# Substitutions in a minibinder against a Methylophaga helix-turn-helix protein

The target is a helix-turn-helix domain protein from Methylophaga.

Target sequence: MQKKAKNRAEIIEQLKERMNSFKLTVTHDPLVPEWLAADMLRLKSDVFVEIVLLDDCPLKPIYKSGGRFYRLDDIAEFYETYE

Starting binder: SVKEIVRKYRPLAEKLVSLLKQGKEKEAEKIIKKFPKEEAMGLVMASFGYFLDLKKKGASEDDLNTVLNLLSLLHGRFPDVDFEEAHKMVDANQ

Backbone model:
């Protein structure tokens, strides 16, 4: 298994760098669009959605403008346990 | 060229965003499903270009988020398109 052993702070920093490189910061609250959240886990968006919508998944989407977004901290916590 | 690709697919990206704003997600998905894979990079590039242009113009959060939702549909439909590469190409050639 090619597990990436990172702490939460490193994951948060990588997510912020990706958000910035795509120029996605559009609000005061750093919400990650679903395609980027899925891409960070190397998943297709529809596969990612199947996982997230399971009742026992701790990662909960925030719905905005007809689509799903995720809090940066929540993704970092989820990614930390995904491996 | 990157500018020519973005110009070619920009009207479709705008149409898809308009459909999403009207709540017509299924209609947008039908168009995306029929769209040829060979041209998908161009549509993704045009969608990023539209997002960046709207951001420069101070468009509403709702408008910007709707383009990001289009990108989520494209990401699921076209798994072989490298979104980071598409964005880099558009950003470098604004």

All structures and outcomes here are computed, and however reasonable they seem, none has been measured.

## Trial 1

Changing the binder's glutamate 61 to aspartate, leucine 68 to valine, phenylalanine 83 to isoleucine and glutamate 84 to isoleucine scores far below the starting design. No reliable complex emerges. Leu68 in helix 4 originally rests against target Pro33 and Phe69, and Phe83 in helix 5 against target Trp35, so smaller side chains may leave these nonpolar surfaces poorly covered.

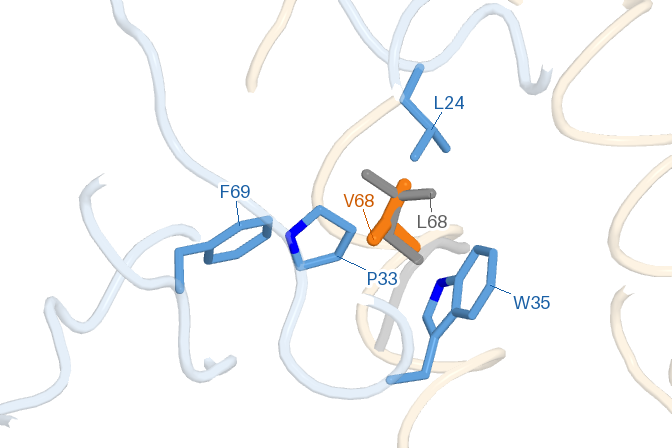
Leucine 68 to valine near target Pro33, Trp35 and Phe69, with the old side chain gray, the new one orange and target residues blue. These views use one predicted model apiece and draw its polar contacts as dashes; the text counts only contacts that most of the models share.

## Trial 2

With glutamate 61 to aspartate and leucine 68 to lysine, the binder is predicted to bind more weakly. Lys68 keeps the leucine's contacts and adds hydrogen bonds to the target backbone at Leu24 and Leu31, but brings a charge into nonpolar surroundings. Asp61 trades contact with target Thr27 for a backbone hydrogen bond to target Asp29, whose like charge may repel it.

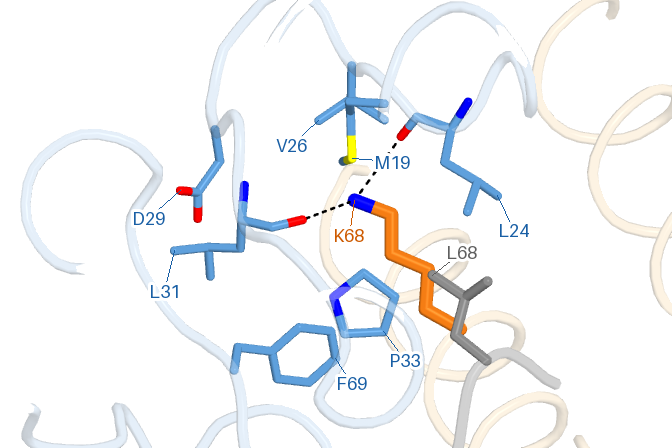
Leucine 68 to lysine among target Leu24, Leu31, Pro33 and Phe69.

## Trial 3

Glutamate 61 to asparagine, leucine 68 to methionine, glutamate 84 to arginine and glutamine 94 to asparagine are together computed to be very unfavorable. Arg84 gains a salt bridge with target Asp39, but the binder shifts. Met68 leaves target Phe69 for Leu24 and Trp35, and helix 4 loses hydrogen bonds to target Lys64 and Ser65.

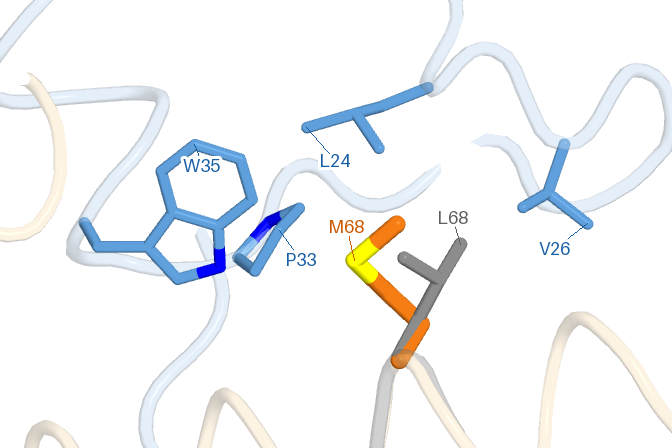
Leucine 68 to methionine near target Leu24, Pro33 and Trp35, with the old binder superimposed on the new pose.

## Trial 4

Aspartate 62 to glutamate with asparagine 69 to tyrosine scores about level with the starting design, which is retained. Glu62 still hydrogen-bonds to target Ser65. Tyr69 gives up the asparagine's bonds to the backbone of target Lys64 and Ser65 and lies against Gly66 and Gly67, where ring contact may offset the loss.

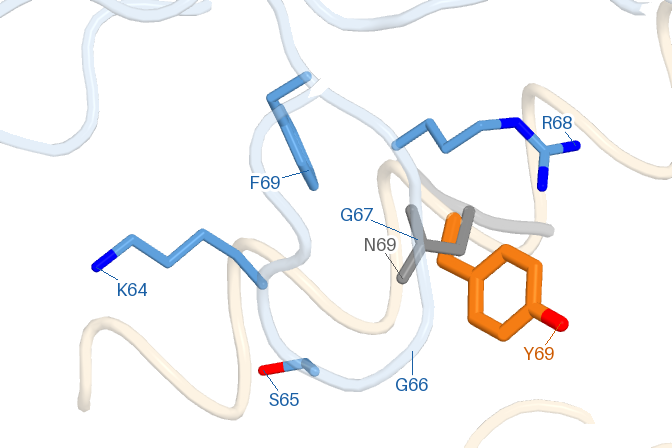
Asparagine 69 to tyrosine beside target residues Lys64 to Phe69.

## Trial 5

A binder carrying leucine 68 to phenylalanine and serine 72 to lysine is expected to be a much weaker one. It finds no dependable placement. Ser72, in helix 4, originally touches target Trp35 and hydrogen-bonds to its backbone, a close approach that two bulkier residues could obstruct.

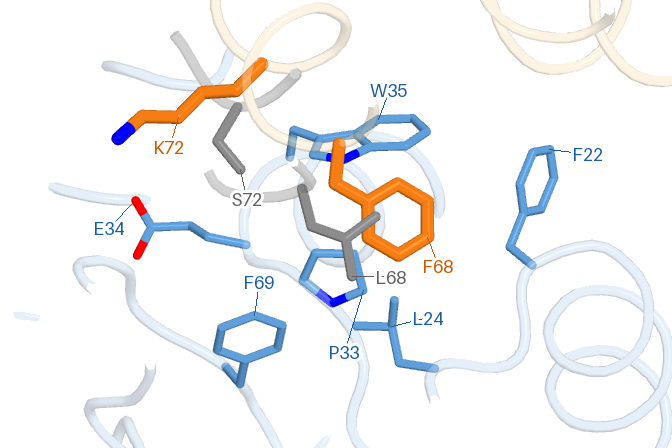
Leucine 68 to phenylalanine and serine 72 to lysine near target Pro33, Trp35 and Phe69.

## Trial 6

Phenylalanine 48 to isoleucine, serine 72 to isoleucine, glycine 76 to glutamine and phenylalanine 83 to valine yield a variant that scores far below the starting design. Its pose is uncertain. Three of the replaced residues touch target Trp35, and Phe48 in helix 3 also meets target Phe22. Removing two rings and a hydroxyl plausibly dismantles the tryptophan's pocket.

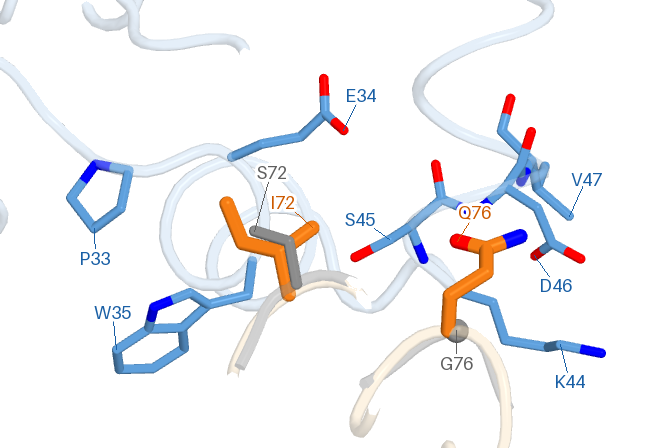
Serine 72 to isoleucine and glycine 76 to glutamine near target Trp35 and Ser45, with the variant overlaid on the earlier pose.

## Trial 7

After leucine 64 to aspartate, leucine 68 to valine, leucine 71 to alanine and aspartate 91 to glycine, predicted binding is much weaker. Val68 and Ala71 keep their partners but offer less nonpolar surface. Asp64 loses target Val26, and Gly91 cannot form the salt bridge with target Lys23. The binder's Phe48 also parts from target Trp35.

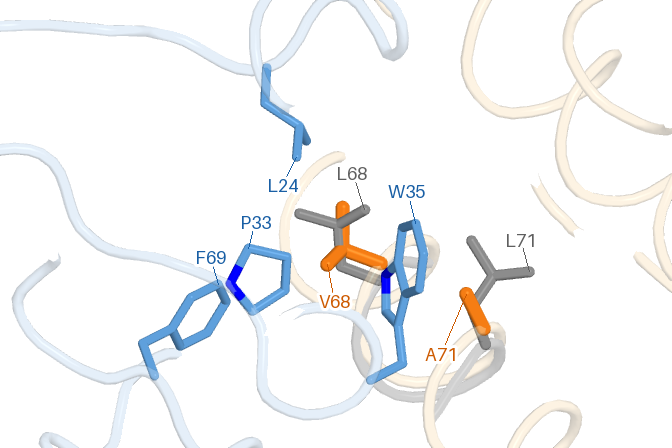
Leucine 68 to valine and leucine 71 to alanine beside target Pro33, Trp35 and Phe69.

## Trial 8

Leucine 68 to isoleucine with histidine 87 to alanine is computed to be unfavorable. Ile68 still meets target Pro33 and Phe69 and adds Leu24. Ala87, in helix 5, still touches target Phe22 but lacks the histidine's ring and its hydrogen bond to that residue's backbone, which may account for the decline.

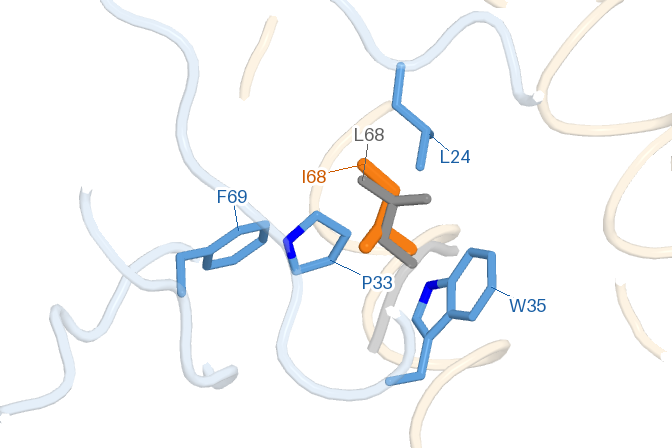
Leucine 68 to isoleucine among target Leu24, Pro33 and Phe69.

## Trial 9

With glutamate 84 to lysine and histidine 87 to phenylalanine, the binder is predicted to bind much more tightly. Phe87 forfeits the backbone hydrogen bond but lies against both Phe22 and Lys23 of the target, suggesting that nonpolar coverage matters more here. Lys84 keeps contact with Phe22, despite the like charge of target Arg18 nearby. Elsewhere, binder Asn65 gains a hydrogen bond to target Ser65, while contacts with target Thr25, Val26 and Thr27 fall away. The two substitutions cannot be credited separately, and both carry forward in the best design so far.

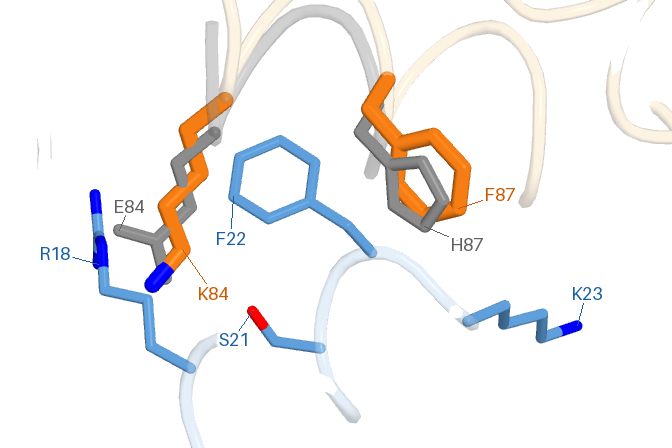
Histidine 87 to phenylalanine and glutamate 84 to lysine near target Arg18, Phe22 and Lys23.

## Trial 10

Lysine 55 to glutamate, aspartate 62 to asparagine, threonine 66 to arginine and lysine 84 to arginine give a variant that scores below the best design so far. Glu55 lacks the lysine's hydrogen bond to the backbone of target Lys23. Arg84 forms a salt bridge with target Asp39 but sits near target Arg18 and Arg42, whose repulsion may cancel the benefit.

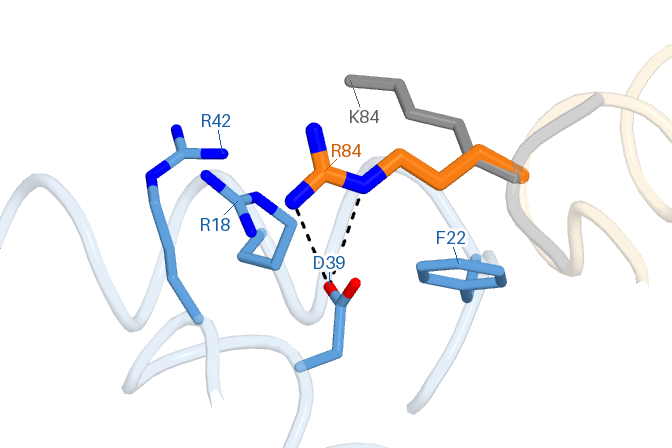
Lysine 84 to arginine among target Arg18, Phe22, Asp39 and Arg42.

## Trial 11

Pairing methionine 41 to arginine with asparagine 69 to tyrosine is computed to be highly unfavorable. No convincing complex forms. Met41, in helix 3, has no lasting target contact, and Tyr69 is tolerated in trial 4, so the contacts do not explain the result. Arg41 might disturb the binder's own fold.

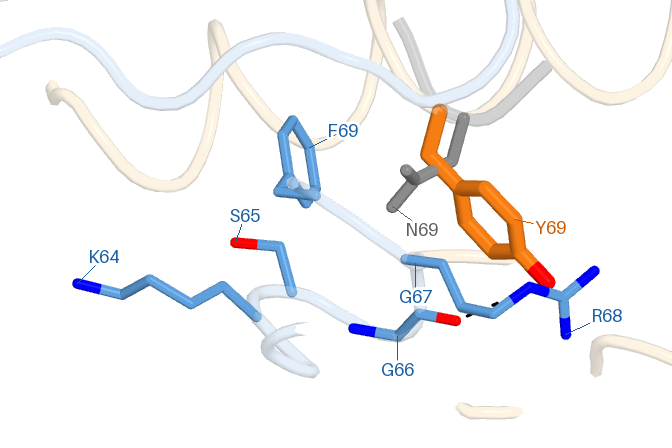
Asparagine 69 to tyrosine near target Lys64, Ser65 and Gly67.

## Trial 12

The variant with phenylalanine 51 to leucine, threonine 66 to isoleucine, asparagine 69 to leucine and aspartate 91 to glutamate is expected to be a far weaker binder. Its placement is unresolved. Leu69 cannot make the asparagine's hydrogen bonds to the target backbone, and position 51 loses the ring that meets target Leu24. Either could contribute.

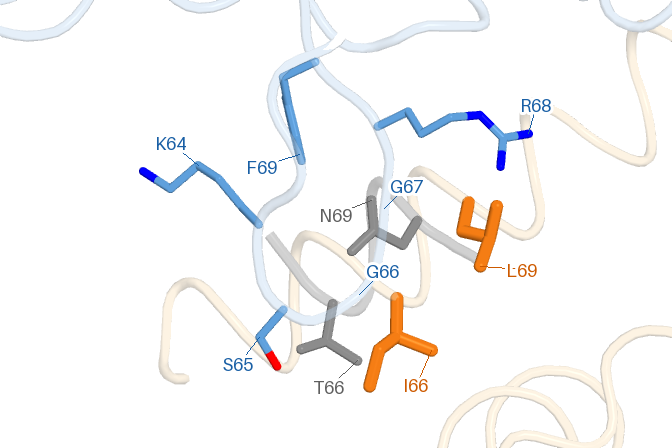
Asparagine 69 to leucine and threonine 66 to isoleucine beside target Lys64, Ser65 and Gly67.

## Trial 13

Asparagine 65 to lysine, asparagine 69 to tyrosine, leucine 71 to phenylalanine and histidine 75 to phenylalanine together score far below the best design so far. The complex cannot be modelled reliably. Both asparagines originally hydrogen-bond around target Ser65, and His75 to target Ser45. Replacing all three while adding bulk beside target Trp35 probably spoils the fit of helix 4.

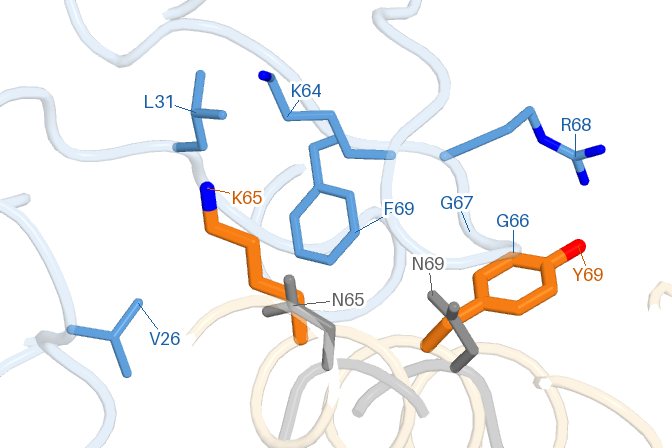
Asparagine 69 to tyrosine and asparagine 65 to lysine near target Lys64, Gly67 and Phe69.

## Trial 14

Isoleucine 5 to threonine, arginine 7 to glutamate, leucine 16 to alanine and glycine 76 to arginine produce a design predicted to bind more tightly. The first three lie in helix 1, without steady target contacts. Whereas Gly76 only grazes target Ser45, Arg76 rests against it and forms a salt bridge with target Glu34, although target Arg68 is close. That bridge is the likeliest explanation, but it is not tested alone. All four substitutions enter the best design so far.

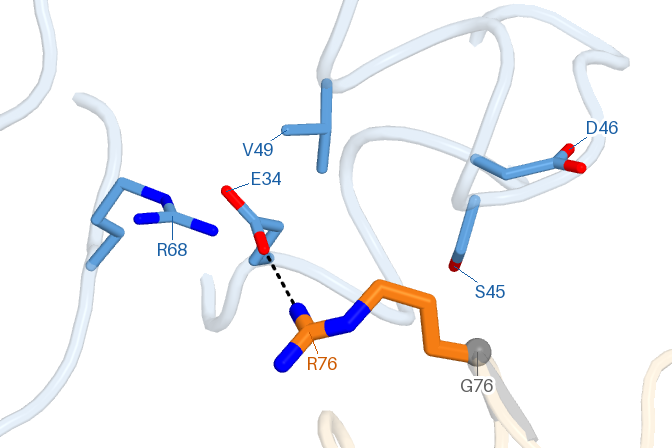
Glycine 76 to arginine near target Glu34, Ser45 and Arg68.

## Trial 15

Serine 72 to tyrosine with proline 79 to glutamate is computed to be strongly unfavorable. No trustworthy pose results. Pro79 lies in a loop, only brushing target Lys44. As in trials 5 and 6, a larger residue replaces Ser72, suggesting little spare room beside target Trp35.

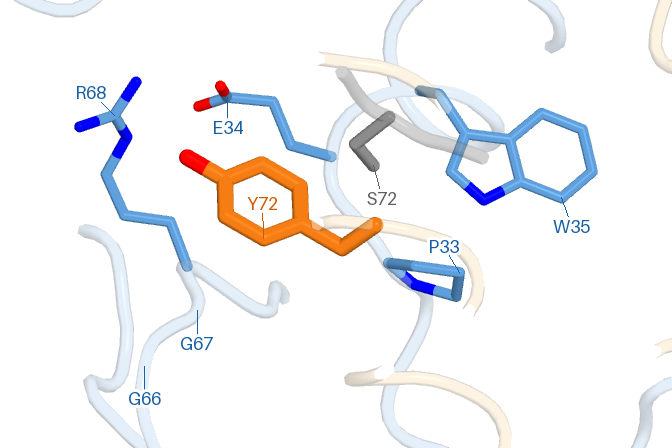
Serine 72 to tyrosine near target Pro33, Glu34 and Trp35.

## Trial 16

With glutamate 61 to glutamine and leucine 71 to phenylalanine, the binder is predicted to bind far more weakly. Glu61 by now forms a salt bridge with target Lys64, which neutral Gln61 exchanges for contact with target Val26 and Thr27. Phe71 still touches target Trp35, but binder Phe48 no longer does, perhaps displaced by the added ring.

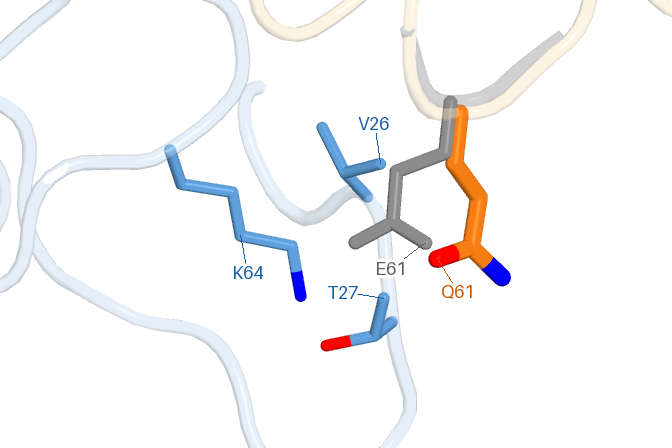
Glutamate 61 to glutamine near target Val26, Thr27 and Lys64.

## Trial 17

Lysine 55 to methionine plus arginine 76 to asparagine scores well below the best design so far, a large drop. Position 55 is marginal to the interface before and after, though binder Leu52 loses contact with target Lys23. Short, neutral Asn76 gives up both Glu34 and Ser45 of the target, supporting the inference that the arginine matters.

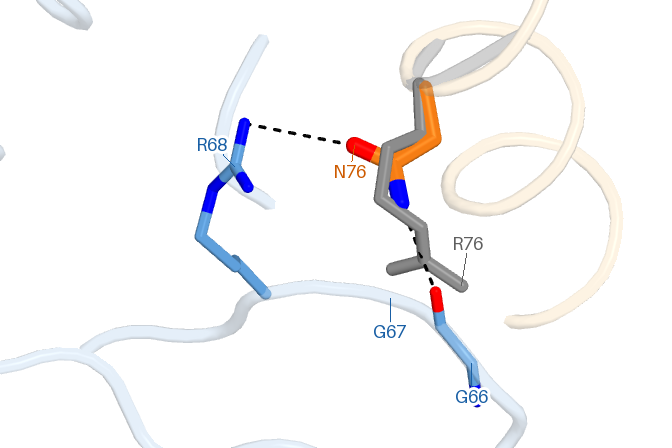
Arginine 76 to asparagine near target Gly66, Gly67 and Arg68, with the old binder superimposed on the new pose.

## Trial 18

Phenylalanine 51 to leucine, lysine 55 to isoleucine, aspartate 62 to leucine and asparagine 65 to glycine make what is expected to be a much weaker binder. Leu62 and Gly65 lose their hydrogen bonds to target Ser65, and Leu51 scarcely reaches target Leu24. The binder shifts and Arg76 separates from target Glu34, suggesting that these contacts help hold helix 4 in register.

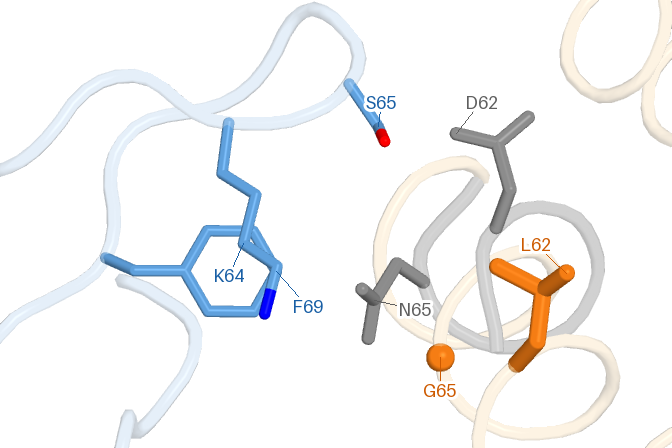
Asparagine 65 to glycine and aspartate 62 to leucine near target Lys64, Ser65 and Phe69.

## What the target asks of a binder

The best design overall comes from trial 14 and includes the substitutions of trial 9. It scores far above the starting design, and its interface is predicted with confidence.

Final binder: SVKETVEKYRPLAEKAVSLLKQGKEKEAEKIIKKFPKEEAMGLVMASFGYFLDLKKKGASEDDLNTVLNLLSLLHRRFPDVDFKEAFKMVDANQ

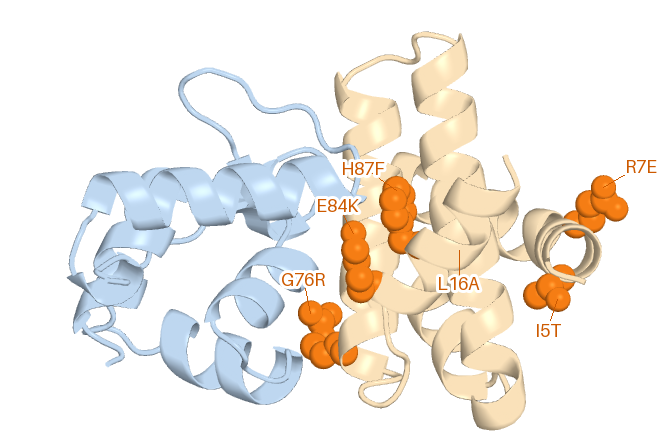
The final complex, with the target pale blue, the binder pale orange and side chains that differ from the start as orange spheres.

Because substitutions come in groups, the preferences of single positions are inferred. The predictions favor a close nonpolar fit around target Trp35, supplied by binder Phe48, Leu71 and Phe83, with a small Ser72 bonding to its backbone and His75 also reaching target Ser45. They favor leucine at binder position 68 against target Leu24, Pro33 and Phe69, an aromatic ring at 51 against Leu24, and Phe87 with Lys84 over target Phe22.

Around this core, they favor hydrogen-bonding side chains at binder positions 62, 65 and 69, facing target Lys64 and Ser65. Complementary charges complete the interface: binder Glu61, Arg76, Asp80 and Asp91 pair with target Lys64, Glu34, Lys44 and Lys23, respectively.

The predictions disfavor variants that enlarge position 72, replace Leu68, crowd or shrink the residues around target Trp35, or strip the polar contacts from helix 4. A new hydrogen bond or salt bridge appears to offer little when it comes at the expense of that fit.